Researcher: The target is an archaeal glyoxalase, or possibly one domain of it: MKHPVYHSCVLLVEDVEKSKHFYNVVLGQKIVMDFGENLGFEGGLAIWNKDYALNLIFHENAKKLNVGTNNLEIYFETEDLDDLYERLVKENVTVIHPITEPPWGQRGFRIRDPDGHIVEFGEPMETTVRRLNMQGLSLEEIAKKSMMPMEFIKMALNKQ

The starting design is a 64-residue minibinder: SRLEEFLERQAQNVREFAENAERFRREGILAEDPQFALRALRYFMPFMREQLRKFIEEVRRGGQ

Backbone model:
Amino acid sequence: MKHPVYHSCVLLVEDVEKSKHFYNVVLGQKIVMDFGENLGFEGGLAIWNKDYALNLIFHENAKKLNVGTNNLEIYFETEDLDDLYERLVKENVTVIHPITEPPWGQRGFRIRDPDGHIVEFGEPMETTVRRLNMQGLSLEEIAKKSMMPMEFIKMALNKQ
Amino acid sequence: SRLEEFLERQAQNVREFAENAERFRREGILAEDPQFALRALRYFMPFMREQLRKFIEEVRRGGQ
């Protein structure tokens, strides 16, 4: 039996133009399909006007439903974590927590998108490795902290 | 053989990752944040795939 193949996750949003601006312009996500009230980004994320979506799916039962928040997390990675954080703060997005560094070293922060969905941004692991090395950690310390094997660490730092 | 050397290298990569993960389990880190384990795998698995891709390419070219 063939299993289903993942294609996309659709956020139901209040204001498509506001969400389009947030994901396309602020976060640089490339639009691959735009049907006005429904559009998709490269990588499988999509947004759909919540009223249109709920009415299509549930018909007369749509008005009984809330789309909700705090029940999913959307995760992005960026090499420019500090620049993105500063830009988002200047745009007055709701910050759930600022940039933090957990025990494994990969920094990240969380915000709410225009509809209150949780969005997390983290460093790519290669960026974390380079940053930790610049801070003076040995390759062994970085490998233990990041969980990555030594060969990964060496590759991220210049593959001598 | 080149295959045996490749497999030994990959076995070492797996041992290092597993040892770090077990240490994190003992220290309580993985119990507090199981999402980290999934993210670590999302870095480790593509790294392993790339090592395989490079090996296949090298064998096909005969090590020019």
């Amino acid at each position: 039996m063939k299993h289903p193949v993942y294609h996309s996750c659709v956020l139901l949003v209040e204001d498509v133009e506001k969400s389009k601006h947030f994901y396309n312009v602020v976060l640089g996500q490339k639009i691959v399909m735009d049907f006005g009230e429904n559009l998709g980004f490269e990588g499988g994320l999509a947004i759909w006007n919540k009223d249109y979506a709920l009415n299509l799916i549930f018909h007369e039962n749509a008005k009984k439903l809330n789309v909700g928040t705090n029940n999913l997390e959307i995760y992005f990675e960026t090499e420019d974590l500090d620049d993105l954080y500063e830009r988002l703060v200047k745009e007055n997005v709701t910050v759930i927590h600022p940039i933090t560094e957990p025990p494994w070293g990969q920094r990240g922060f969380r915000i709410r998108d225009p509809d209150g969905h949780i969005v997390e941004f983290g460093e790519p692991m290669e960026t974390t490795v380079r940053r930790l090395n610049m801070q003076g950690l040995s390759l062994e310390e970085i490998a233990k902290k990041s969980m990555m094997p030594m060969e990964f660490i060496k590759m991220a730092l210049n593959k001598q | 053989s080149r295959l045996e050397e490749f497999l030994e290298r990959q076995a070492q990569n797996v041992r290092e990752f597993a040892e770090n993960a077990e240490r994190f389990r003992r220290e309580g880190i993985l119990a507090e944040d199981p999402q980290f384990a999934l993210r670590a795998l999302r870095y480790f698995m593509p790294f392993m795939r790339e090592q395989l891709r490079k090996f296949i390419e090298e064998v096909r070219r005969g090590g020019q």

How does it sit?

Modeller: The structures and binding effects here may be plausible, but all are computed, not measured. The binder has two helices joined by a loop. The first runs along target residues Ala143 to Glu151, the loop rests against target Trp104, and the second reaches from target Tyr75 and Glu120 across to Met155.

Researcher: If the binder carried R23K/Q51L, would it bind more strongly?

Modeller: No, predicted binding weakens, and the mutant cannot be placed reliably. In the first helix, Arg23 had hydrogen-bonded to the backbone of target Lys144. In the second, Gln51 had grazed target Glu151 and Met155. Lysine is shorter and leucine nonpolar, so either could be responsible.

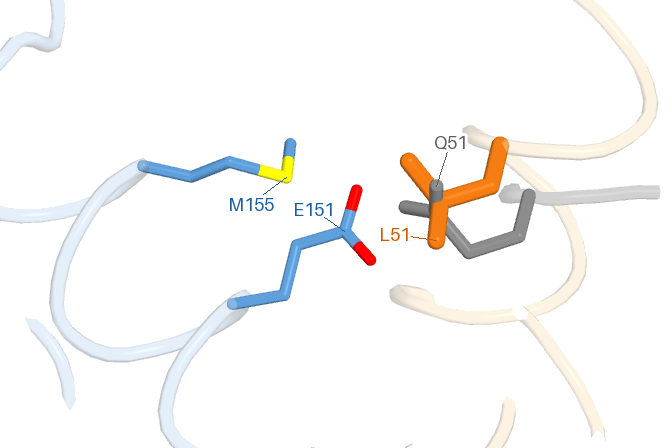
Q51L beside target Glu151 and Met155, with the old side chain gray, the new one orange and target residues blue. Throughout, dashed lines are the polar contacts of just the one model drawn; the text goes by what most predictions agree on, which may be fewer bonds.

Researcher: Describe the consequence of N13D/K54R.

Modeller: Decline, predicted to be steep, with no dependable pose. Asn13, in the first helix, had touched target Pro149 and hydrogen-bonded to Glu151, whose charge could repel an aspartate. Lys54 had only brushed target Met155, but its substitution may contribute.

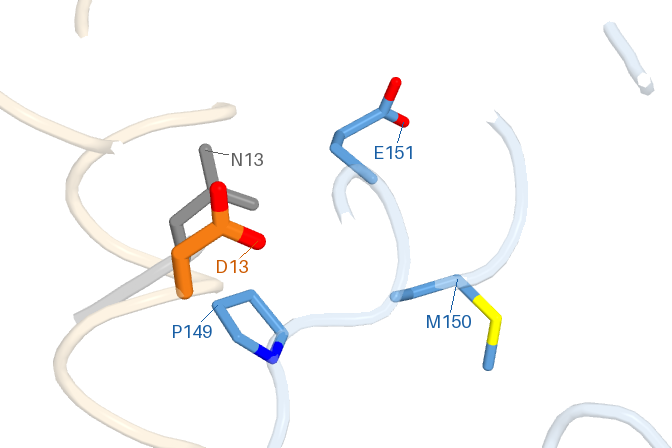
N13D near target Pro149, Met150 and Glu151.

Researcher: Consider E32L. Does it raise, lower or preserve binding?

Modeller: It raises predicted binding. Glu32, in the loop, had no lasting contact, whereas leucine settles against target Pro103 and Trp104. Those rings probably suit a nonpolar neighbour. This mutant becomes the reference, the design that substitutions are added to and compared with.

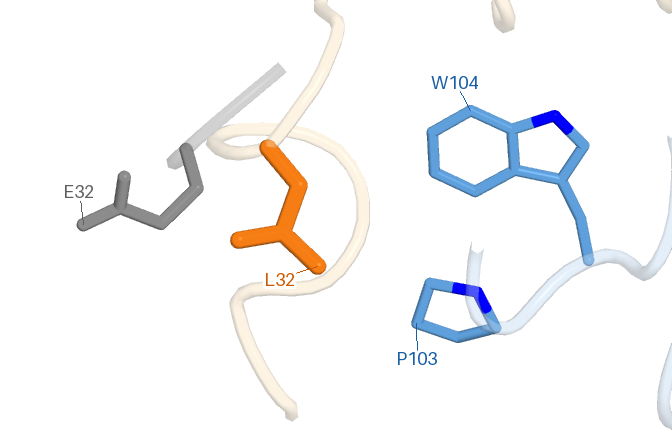
E32L beside target Pro103 and Trp104.

Researcher: Is I29K/F47N deleterious?

Modeller: Yes, severely in the prediction, and the pose becomes uncertain. Loop residue Ile29 had lain against target Pro103 and Trp104, and Phe47, in the second helix, against Pro149, Glu151, Phe152 and Met155. Both substitutions put polar groups on largely greasy surfaces, and their effects cannot be separated.

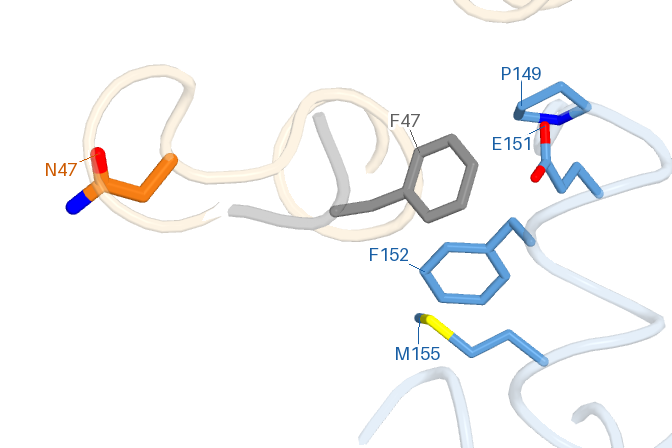
F47N laid onto the earlier design's pose, with target Pro149, Glu151, Phe152 and Met155.

Researcher: Is complex formation favoured or disfavoured by E16D?

Modeller: Strongly disfavoured, with no reliable arrangement predicted. Glu16, in the first helix, had leaned on target Pro149 and hydrogen-bonded to the backbone of Met150. Aspartate keeps the charge but is a carbon shorter, so reach seems to matter.

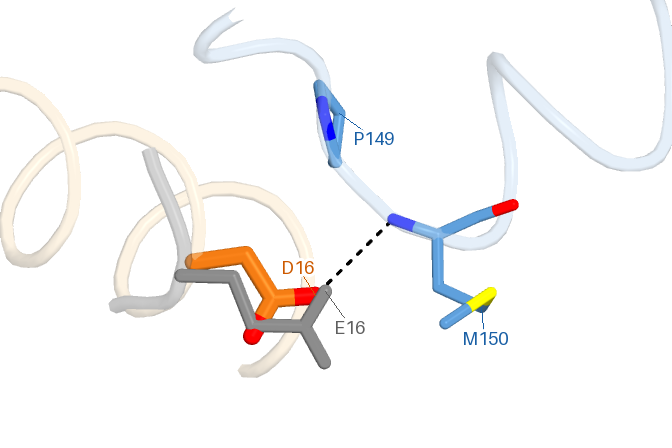
E16D near target Pro149 and Met150.

Researcher: Would F17M/K54V strengthen binding?

Modeller: No, it is expected to weaken greatly, leaving the placement unresolved. Phe17, in the first helix, had nestled against target Met147 and Met148, and a flexible methionine may replace its ring poorly. The peripheral Lys54 changes too, so the cause is ambiguous.

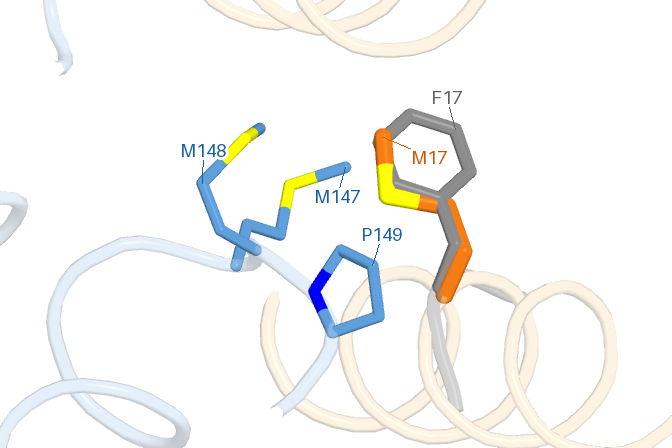
F17M near target Met147, Met148 and Pro149.

Researcher: What does A18S bring?

Modeller: Improvement, as modelled, and it joins the reference. Neither side chain at this first-helix position keeps contact with the target, and binder Gln51 loses a hydrogen bond to target Glu151. The contacts do not explain the gain.

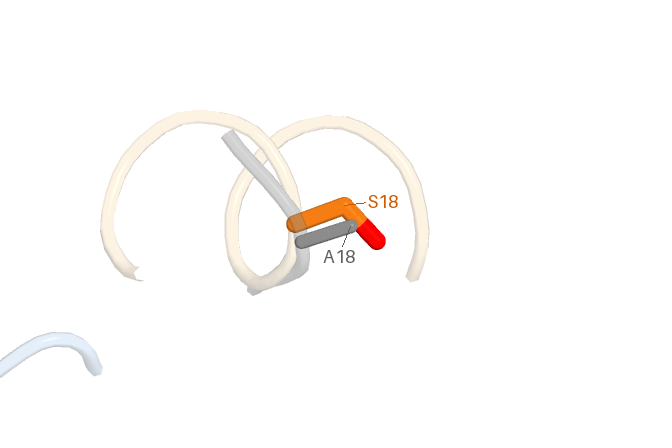
A18S, with no target residue close enough to draw.

Researcher: Does L32K raise, lower or preserve binding?

Modeller: It sharply lowers predicted binding. Leucine's contacts with target Pro103 and Trp104 vanish, and lysine makes no stable replacements. Glutamate also failed to engage here, suggesting that this patch prefers a hydrophobic side chain to either charge.

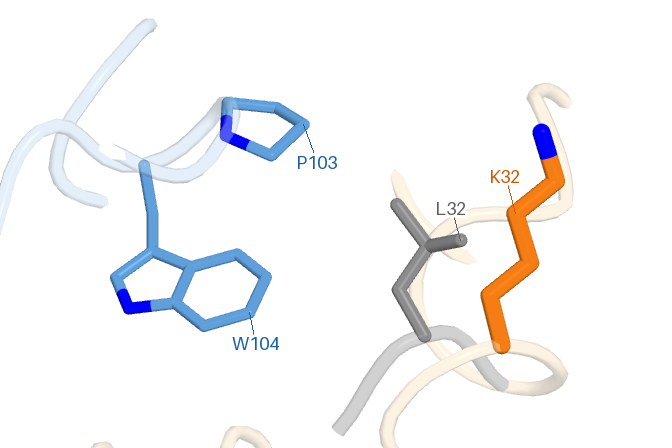
L32K with target Pro103 and Trp104.

Researcher: Is L32Q/Y43H deleterious?

Modeller: Yes, the computed loss is large. Gln32 only skims target Pro103 and Trp104. In the second helix, Tyr43 had hydrogen-bonded to target Glu77 and Gln106 while contacting Met125, Met148 and Phe152. Histidine keeps Glu77 and Met125 and adds Pro124, but loses the rest. Both sites may contribute.

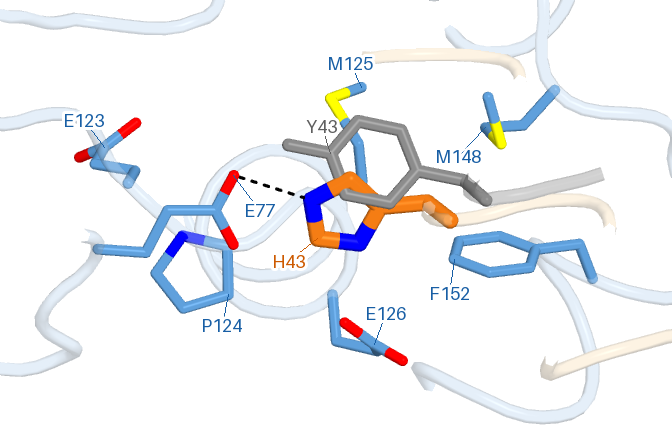
Y43H among target residues including Glu77, Pro124, Met125, Met148 and Phe152.

Researcher: Does Y43H alone favour or disfavour the complex?

Modeller: It disfavours it in the prediction, though less than the pair does, implying that L32Q adds its own cost. His43 retains target Glu77, Met125 and Met148, but misses Gln106 and Phe152. Its smaller ring probably cannot span the site as tyrosine does.

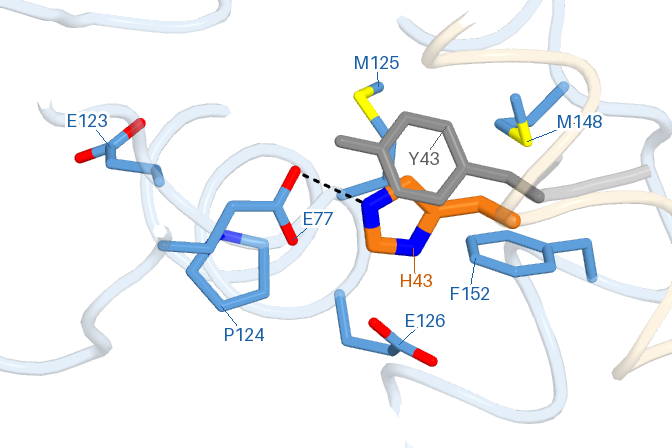
Y43H alone, near target Glu77, Pro124, Met125, Met148 and Phe152.

Researcher: If the binder carried L30F/L38I, would binding get stronger?

Modeller: Yes, it is predicted to, and both substitutions enter the reference. In the loop, Phe30 reaches target Met147, which Leu30 did not engage. Position 38, in the second helix, stays off the target. Aromatic contact with methionine is a plausible reason, but neither substitution is isolated.

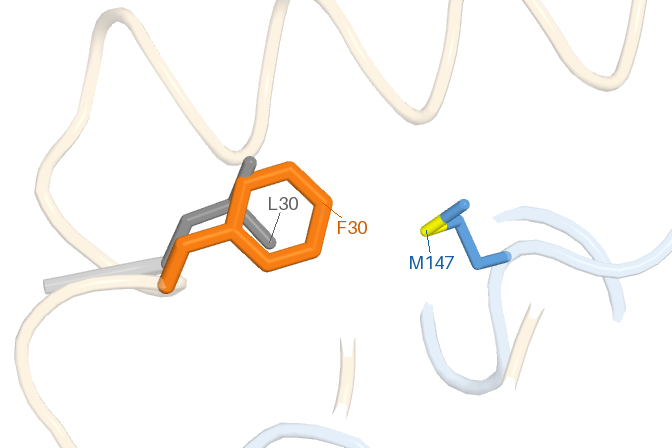
L30F beside target Met147.

Researcher: A verdict on F47L?

Modeller: Decline, and a large one by prediction. Leucine touches the same target residues: Pro149, Glu151, Phe152 and Met155. However, the first helix loses contacts with target Ala143, Met148 and Pro149. The broad ring may help seat the whole binder in a way that hydrophobicity alone cannot.

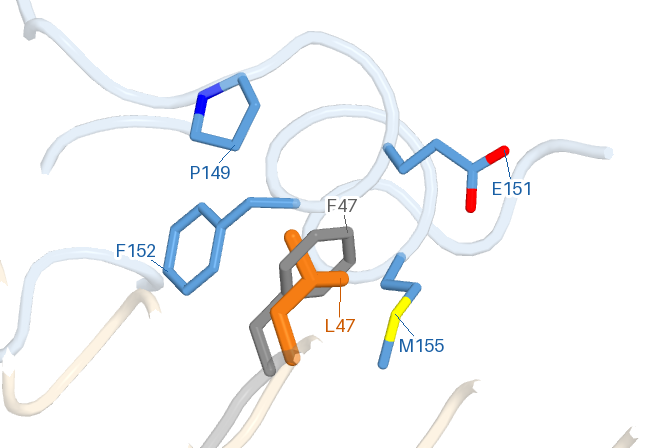
F47L against target Pro149, Glu151, Phe152 and Met155.

Researcher: Consider D33H/R39V. Is binding raised, lowered or preserved?

Modeller: Greatly lowered, in the model. Loop residue Asp33 had touched target Trp104 and formed a salt bridge with Arg110, despite lying near Glu120; histidine touches Pro103 instead. Arg39, in the second helix, had contacted target Tyr75 and paired with Glu120; valine meets Trp104 and Met147. Losing the charge pairs may explain it, though neither substitution can be singled out.

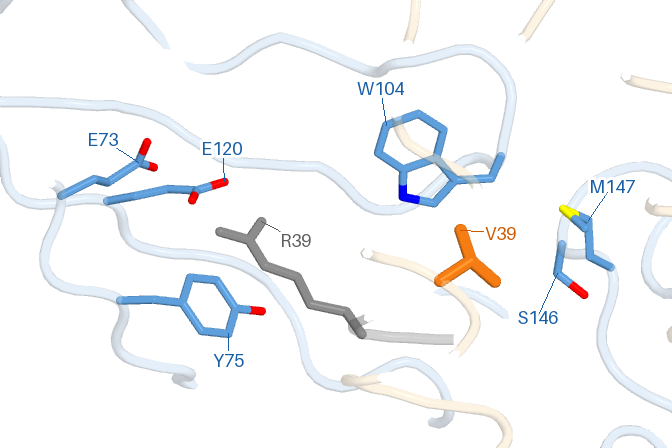
R39V among target residues including Tyr75, Trp104, Glu120 and Met147.

Researcher: Is R9P deleterious?

Modeller: Yes, it is expected to be very damaging. Both side chains only graze target Glu151, so contacts say little. Proline lacks a backbone amide hydrogen and probably disrupts the first helix.

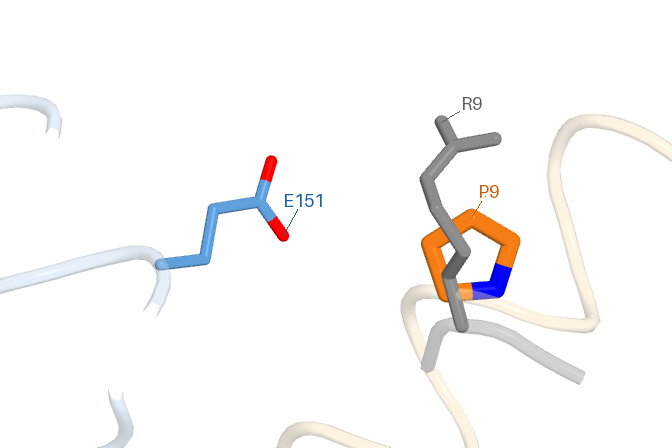
R9P near target Glu151.

Researcher: Is the complex favoured or disfavoured by P46A?

Modeller: Favoured, as computed, so it is carried forward. Neither residue holds a target contact, but salt bridges appear from binder Arg9 to target Glu151 and from binder Arg39 to target Glu73. Removing proline may regularise the second helix and position the binder better.

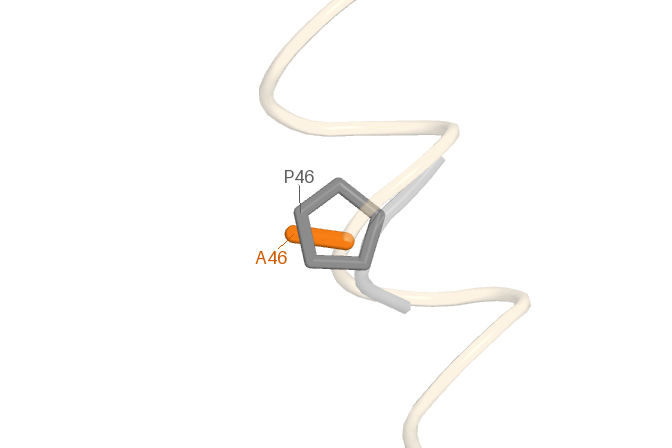
P46A, with no target residue near enough to show.

Researcher: Would D33V make binding stronger?

Modeller: No, predicted binding weakens. Valine still touches target Trp104 and removes the like charge near Glu120, but binder Leu32 loses hold of Pro103 and Trp104. Aspartate may help shape the loop.

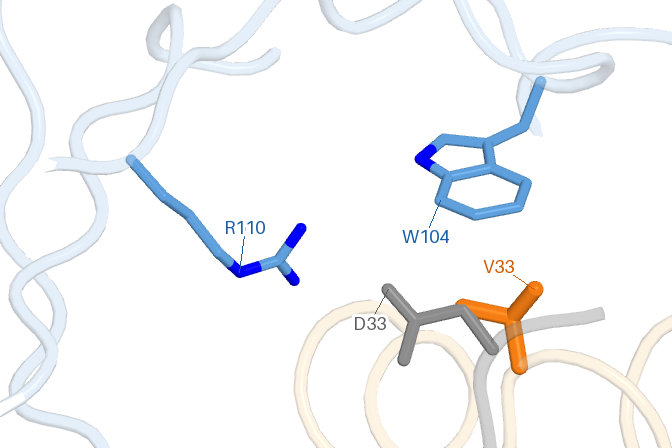
D33V near target Trp104 and Arg110.

Researcher: Which design is best overall?

Modeller: The one carrying A18S/L30F/E32L/L38I/P46A, with a confidently modelled interface and far better predicted binding than the start: SRLEEFLERQAQNVREFSENAERFRREGIFALDPQFAIRALRYFMAFMREQLRKFIEEVRRGGQ

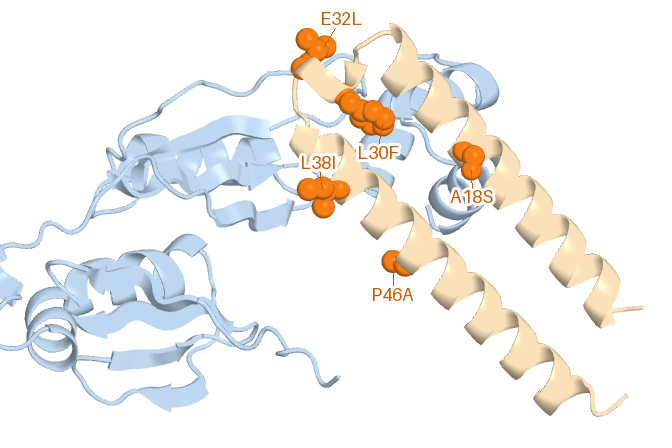
The final complex, with the target pale blue, the binder pale orange and side chains differing from the start as orange spheres.

Researcher: What does this target want from a binder?

Modeller: The predictions favour hydrophobic cover for two neighbouring surfaces. Target Met147 is surrounded by binder Phe17, Phe24, Phe30 and Phe36, while the Pro103 and Trp104 patch suits leucine at binder position 32, with Ile29 alongside. Position 47 prefers phenylalanine against target Pro149, Phe152 and Met155, and position 43 prefers tyrosine, reaching target Glu77 and Gln106.

Among polar positions, they favour the full reach of Glu16 to the target Met150 backbone, and Asp33 in the loop. Binder Asn13, Arg23 and Arg39 also look worth keeping, though the evidence comes from paired substitutions. Avoid proline at helical positions 9 and 46, charged or polar residues at 32, and smaller stand-ins at 16, 43 and 47, even chemically similar ones.